# Changing a minibinder against calpastatin

The target is calpastatin from Colwelliaceae, possibly a single domain of it: MPLLKFIRAQDKCWQRVCCELSAGKKQSHWIWYVFPQIAGLGHSINAEHYAIESAKQAEDYYKNPKLRLRLKAATEKVLNHQDKSLHDIMGHPDDLKFISSMTLFYLVSQEDIFKQALDTFNHGEYCHETERFLA

The starting binder is: PETPLDIIFEELYEELVEEIEKNPGLSEATVLALVDIFLAVYRIFESIYRKNNGLPDDDDDDDYYDDDDYQ

All structures and binding outcomes here are computational estimates, and none has been measured.

## 1. V31L, D58E, D69T

Binder V31 rests on target P65, D58 forms salt bridges with target R8 and K12, and D69 grazes target L41, G42 and H43. What do V31L, D58E and D69T do?

The variant is predicted to bind worse and has no reliable pose, so the start remains the working design. Even conservative changes may upset the fit, though none is isolated here.

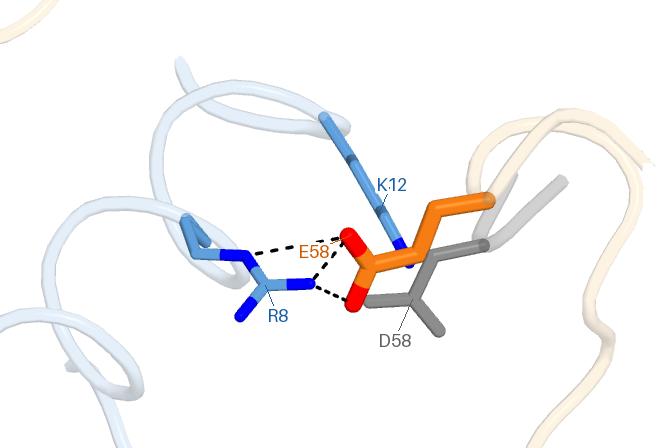
D58E beside target R8 and K12, with the old side chain gray, the new one orange and target residues blue. Here and below, any dashes link polar atoms that lie close in one sampled model; the description keeps to bonds found in a majority of the models.

## 2. E10K, V17E, D59Y, D66N

Binder E10 hydrogen-bonds to the backbone of target L3 and L4, and D66 to target S44 and N46, while V17 and D59 make little contact. How do E10K, V17E, D59Y and D66N fare?

Predicted binding is worse, with no dependable placement. One possible cause is that lysine cannot accept hydrogen bonds from the backbone as glutamate can.

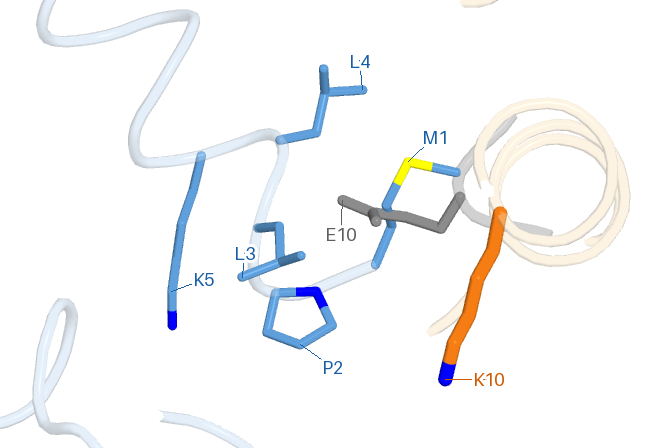
E10K with target P2, L3 and L4.

## 3. E10I, D61R, D68E

Binder E10 holds that same backbone, D61 brushes target K12, and D68 pairs with target K97. What follows from E10I, D61R and D68E?

This set is expected to bind worse, and its pose is uncertain. Isoleucine's side chain cannot hydrogen-bond, which again makes binder position 10 a suspect.

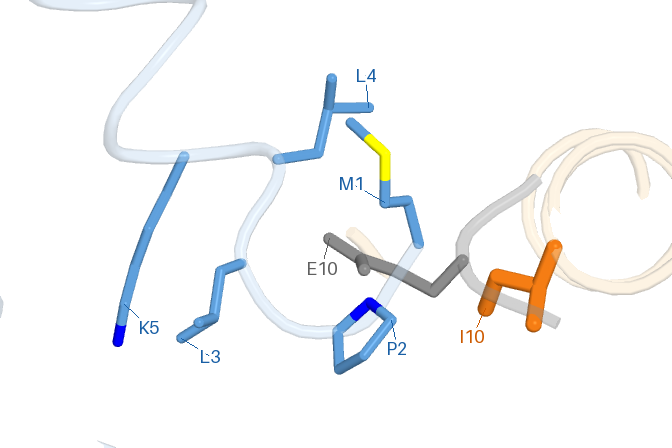
E10I with target P2, L3 and L4.

## 4. L39F, R50E, Y65F

Binder L39 lies against target I7 and K66, R50 sits near the like-charged target R8, and Y65 meets target H29. Do L39F, R50E and Y65F help?

No, they are predicted to make binding worse, and no clear pose emerges. Added bulk at 39 or the missing hydroxyl at 65 may outweigh any relief from charge repulsion.

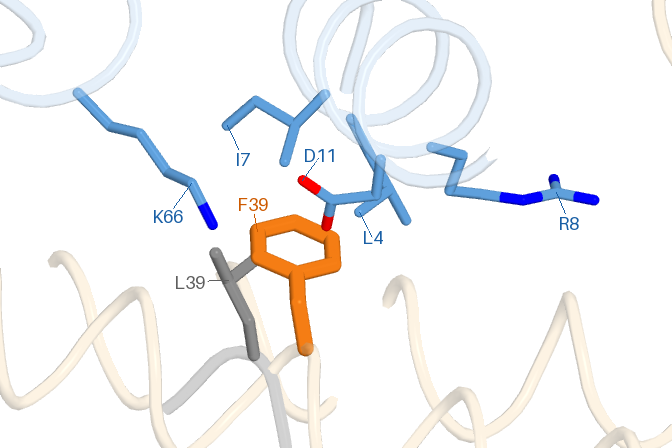
L39F among target I7, D11 and K66.

## 5. Q71W

The binder's last residue, Q71, only skims target L41. What does Q71W bring?

Predicted binding stays about the same, and the change is dropped. Tryptophan covers target Q37, L41, L96, K97 and S100, but binder Y70 loses target L96, E21 loses its salt bridge to target K63, and E10 stops packing against target L3. Gains and losses may cancel.

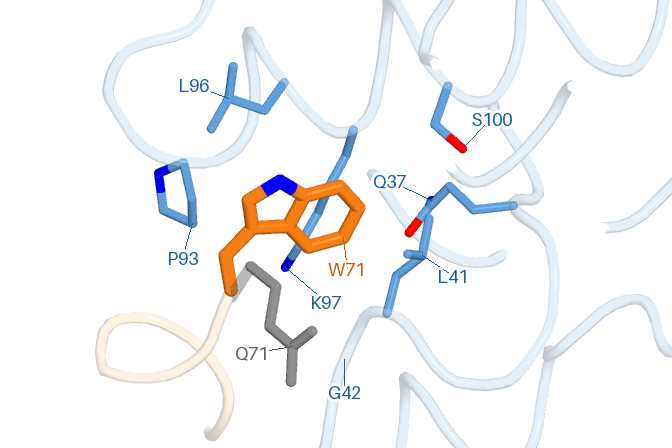
Q71W near target L41, L96 and K97, with the old binder laid onto the new pose.

## 6. D67P

D67, in the binder's acidic tail, has no lasting target contact. Does D67P matter?

It does: the variant is predicted to bind better and becomes the working design. Proline hardly reaches target S44, but binder D63 and Q71 gain hydrogen bonds to target H29 and L41 respectively, while D58 loses one to target K12. Proline's restricted backbone may favor a useful tail shape.

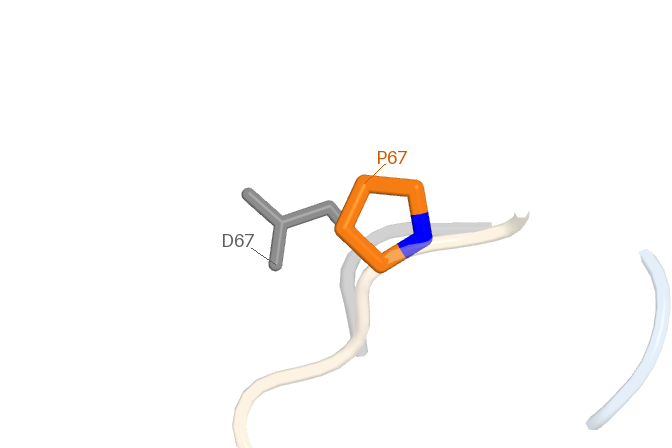
D67P, with no target residue close enough to draw.

## 7. D36N, Y64K, Y70R

Binder D36 forms a salt bridge with target K66, Y64 brushes target H29 and W32, and Y70 nestles among target L41, P93, L96 and K97, hydrogen-bonding to S100. What comes of D36N, Y64K and Y70R?

Better binding is predicted, and all three carry forward. N36 hydrogen-bonds to target K66, while K64 stays peripheral. R70 keeps most of tyrosine's contacts and adds a hydrogen bond to target Q37. Its long stem and hydrogen-donating tip plausibly suit this partly hydrophobic pocket, though the gain belongs to the set.

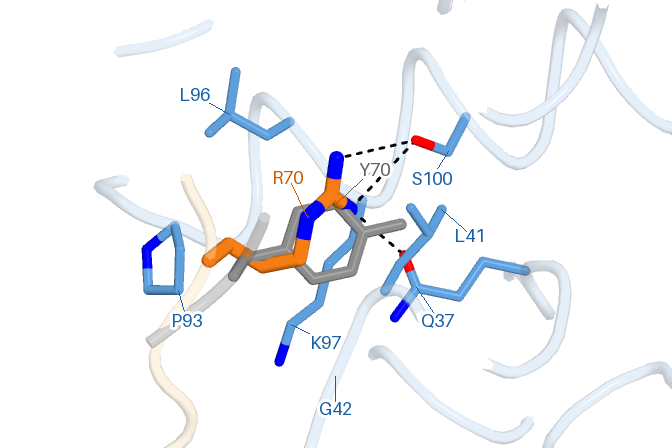
Y70R among target Q37, L41, L96 and S100.

## 8. E21A, V35M, R70E

Binder E21 grazes target K63, V35 sits against target P65 and K66, and R70 bonds to target Q37 and S100. Where do E21A, V35M and R70E lead?

The variant is predicted to bind far worse and cannot be placed reliably. Glutamate may be too short to replace arginine, and methionine may crowd the helix contact.

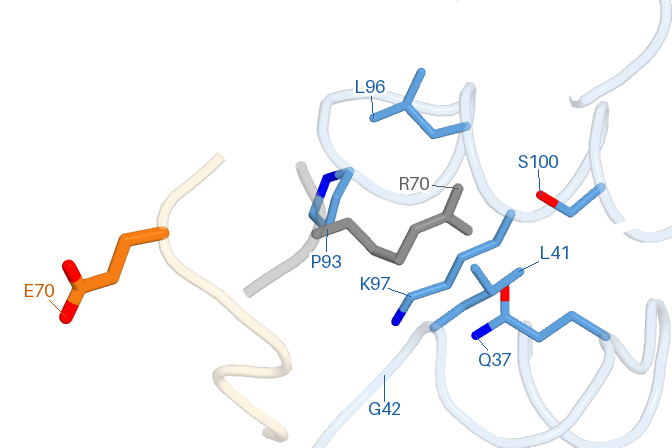
R70E near target Q37 and S100, with the variant laid onto the earlier design's pose.

## 9. Y13H

Y13, on the binder's first helix, contacts target L4 and I7 and hydrogen-bonds to target N64. How does Y13H compare?

Modelled binding is worse, so tyrosine stays. Histidine retains target L4 and the N64 bond but loses I7, suggesting that the smaller ring covers this hydrophobic patch less well in this setting.

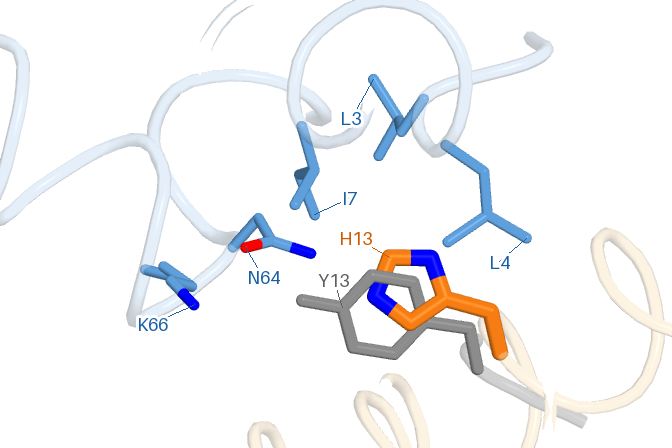
Y13H with target L4, I7 and N64.

## 10. E2N, Y65L, D68F

Binder E2 skims target R8, Y65 leans on target H29, and D68 bonds to the target's H43 backbone and K97. What happens with E2N, Y65L and D68F?

The prediction is far worse binding, without a trustworthy pose. Phenylalanine cannot replace aspartate's polar bonds, which may contribute alongside the other changes.

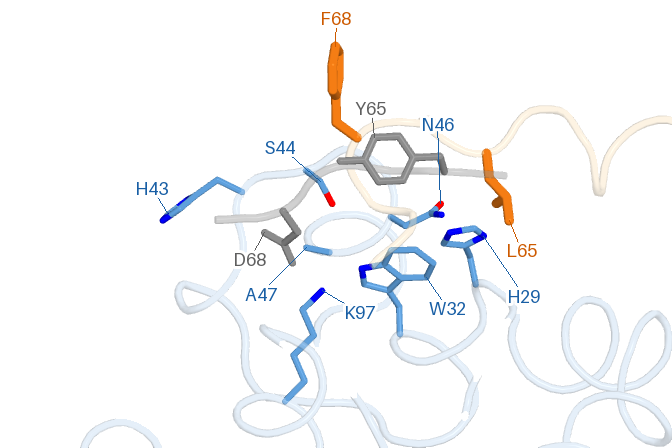
D68F and Y65L near target H29, H43 and K97, with the variant laid onto the earlier design's pose.

## 11. E2D, E10F, Y42E, D62W

Binder E2 lies near target R8, E10 grips the target's N-terminal backbone, Y42 covers target L4 and R8, and D62 pairs with target K12. What is the effect of E2D, E10F, Y42E and D62W?

They are expected to make binding far worse, and the pose is unresolved. Giving up backbone bonds, aromatic packing and a salt bridge together is probably too costly.

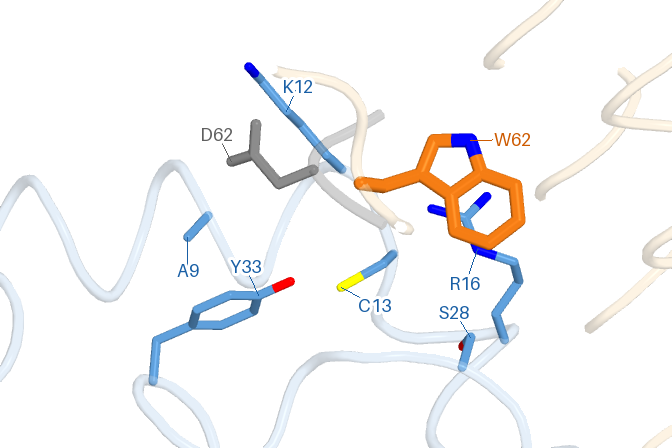
D62W with target K12, C13 and R16.

## 12. V17I

Binder V17, on the first helix, touches target P65. What difference does V17I make?

Predicted binding is essentially unchanged, so valine stays. Isoleucine meets the same proline, and binder L32 regains contact with it. The extra carbon seems merely tolerated.

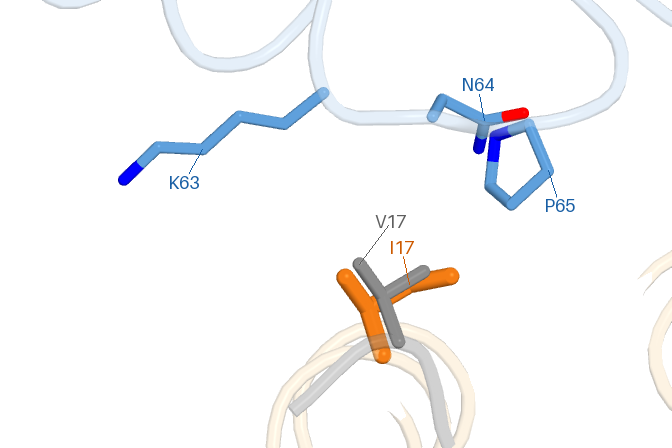
V17I beside target K63, N64 and P65.

## 13. E2Y, E21D, V35T, R70Q

Binder E2 and E21 graze target R8 and K63 respectively, V35 meets target P65 and K66, and R70 reaches target Q37 and S100. How do E2Y, E21D, V35T and R70Q turn out?

Far worse binding is predicted, with no convincing pose. Threonine adds polarity to a packing site and glutamine lacks arginine's reach, but either explanation is tentative.

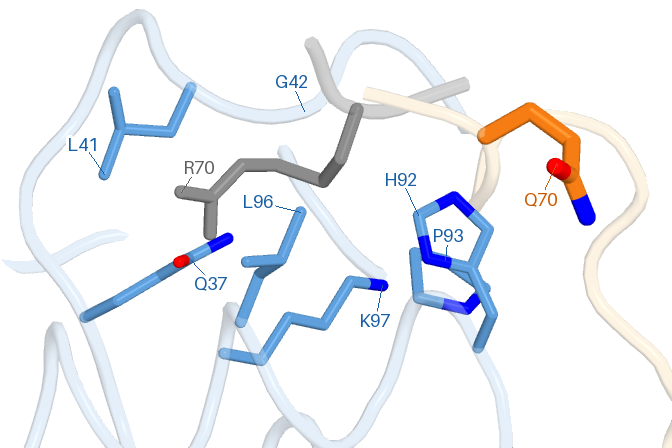
R70Q among target Q37, L41 and L96.

## 14. E2W

Near the binder's N-terminus, E2 makes only glancing contact with target R8. What does E2W do alone?

It is predicted to bind far worse. Tryptophan settles against target P2 and K5, while binder E10 loses packing with target L3, V35 with target P65, and D61 its salt bridge to target R16. The new contact may pull the binder out of a better arrangement.

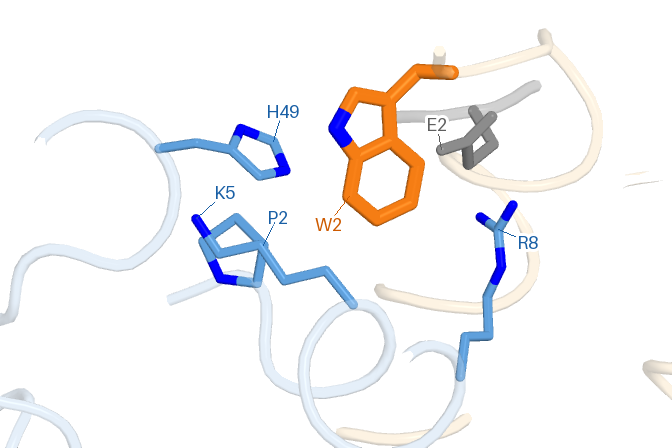
E2W with target P2, K5 and R8.

## 15. Y13H, G25E, V31Q, L39V

Binder Y13 contacts target L4, I7 and N64, G25 has no steady partner, V31 meets target P65, and L39 touches target I7 and K66. What results from Y13H, G25E, V31Q and L39V?

The combination is predicted to bind better and becomes the working design. H13 keeps target L4 and N64, Q31 keeps target P65, E25 stays free and V39 makes only faint contact. Binder E14, I20 and E21 gain contacts with target M1, P65 and K63 respectively. Since Y13H alone is unfavorable, its companions may compensate by letting the helices resettle.

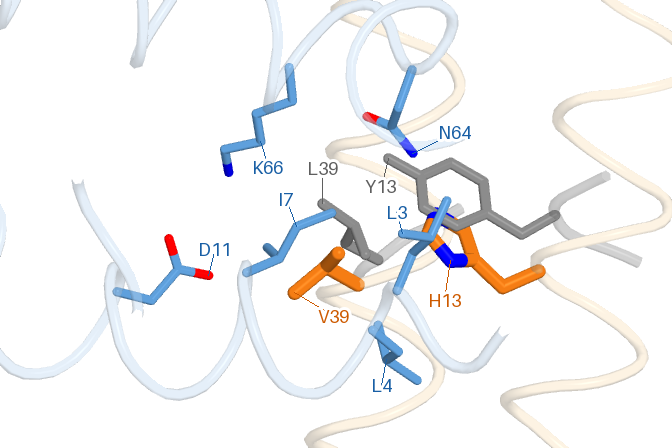
Y13H and L39V with target L4, I7 and N64.

## 16. V17I, N23H, Y42V, D66E

Binder V17 now touches target N64, N23 has no steady partner, Y42 meets target L4 and hydrogen-bonds to R8, and D66 engages target W32, S44 and N46. How do V17I, N23H, Y42V and D66E fare?

Computed binding is better, and all four are kept. I17 makes slight contact, H23 none that lasts, and V42 retains packing without the hydrogen bond. E66 keeps aspartate's bonds and adds packing against target S44, while binder H13 gains a bond to the target's L4 backbone. Glutamate's reach may help, though its share is unknown.

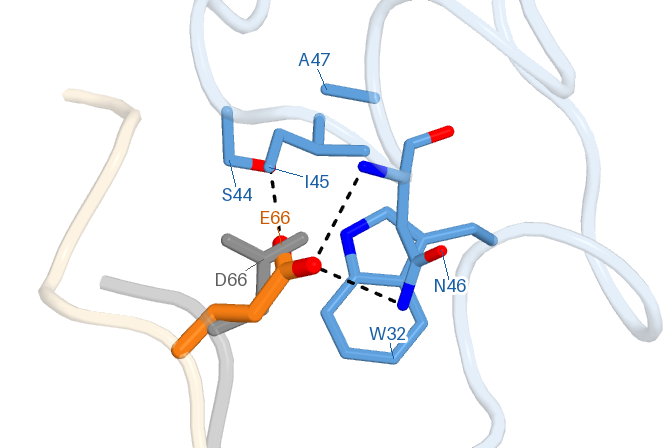
D66E with target W32, S44 and N46.

## 17. E28D, D58E, E66L

Binder E28 brushes target R68 and L69, D58 pairs with target K12, and E66 hydrogen-bonds to target S44 and N46. What do E28D, D58E and E66L yield?

The variant is predicted to bind worse and is set aside. E58 adds a salt bridge to target R8, but D28 loses touch and L66 only grazes target H29 and Y33. Losing the hydrogen bonds at 66 is a likely cause.

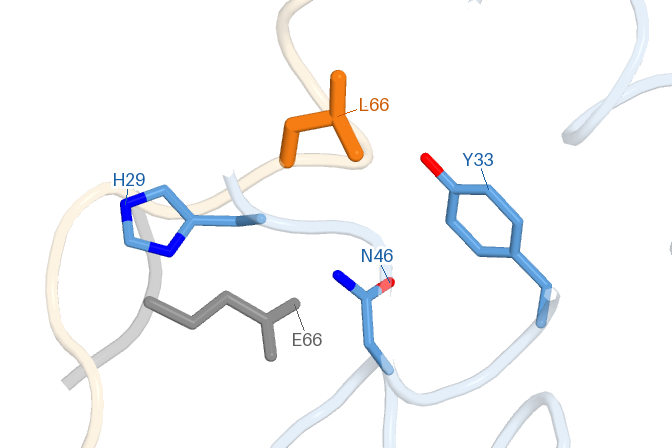
E66L near target H29, Y33 and N46, with the old binder laid onto the new pose.

## What the predictions favor

The best design comes from step 16 and is predicted to bind far better than the start. Its sequence is: PETPLDIIFEELHEELIEEIEKHPELSEATQLALVNIFVAVVRIFESIYRKNNGLPDDDDDDDKYEPDDRQ

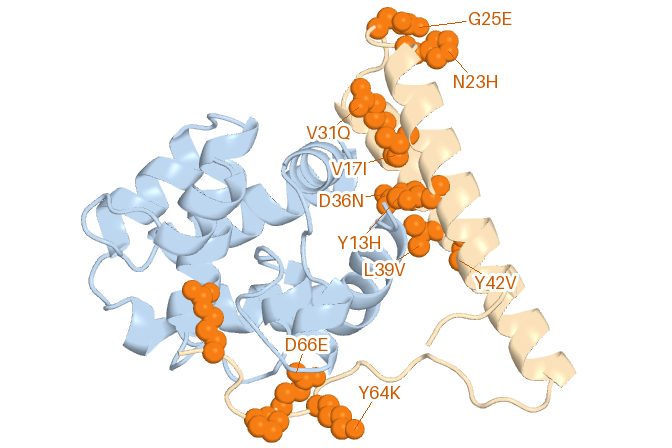
The final complex, with the target pale blue, the binder pale orange and side chains that differ from the start as orange spheres.

On the binder's helices, the predictions favor a hydrogen-bond acceptor at 10 for the target's L3–K5 backbone, and a polar ring at 13 for target L4 and N64. Hydrophobic residues at 32 and 35 cover target P65 and K66, and those at 38 and 42 cover target L4. A polar group at 36 meets target K66.

Binder acids at 6, 46, 58 and 61 complement target R8, K12 and R16. In the tail, the favored pattern is tyrosine at 65 against target H29, an acid at 66 for target S44 and N46, proline at 67, and arginine at 70 for target Q37 and S100. Only the proline's benefit is seen in isolation.

The predictions argue against tryptophan at binder position 2 and, less directly because the changes come in groups, against removing the acids at 10, 66 or 68, replacing valine at 35, or shortening the side chain at 70.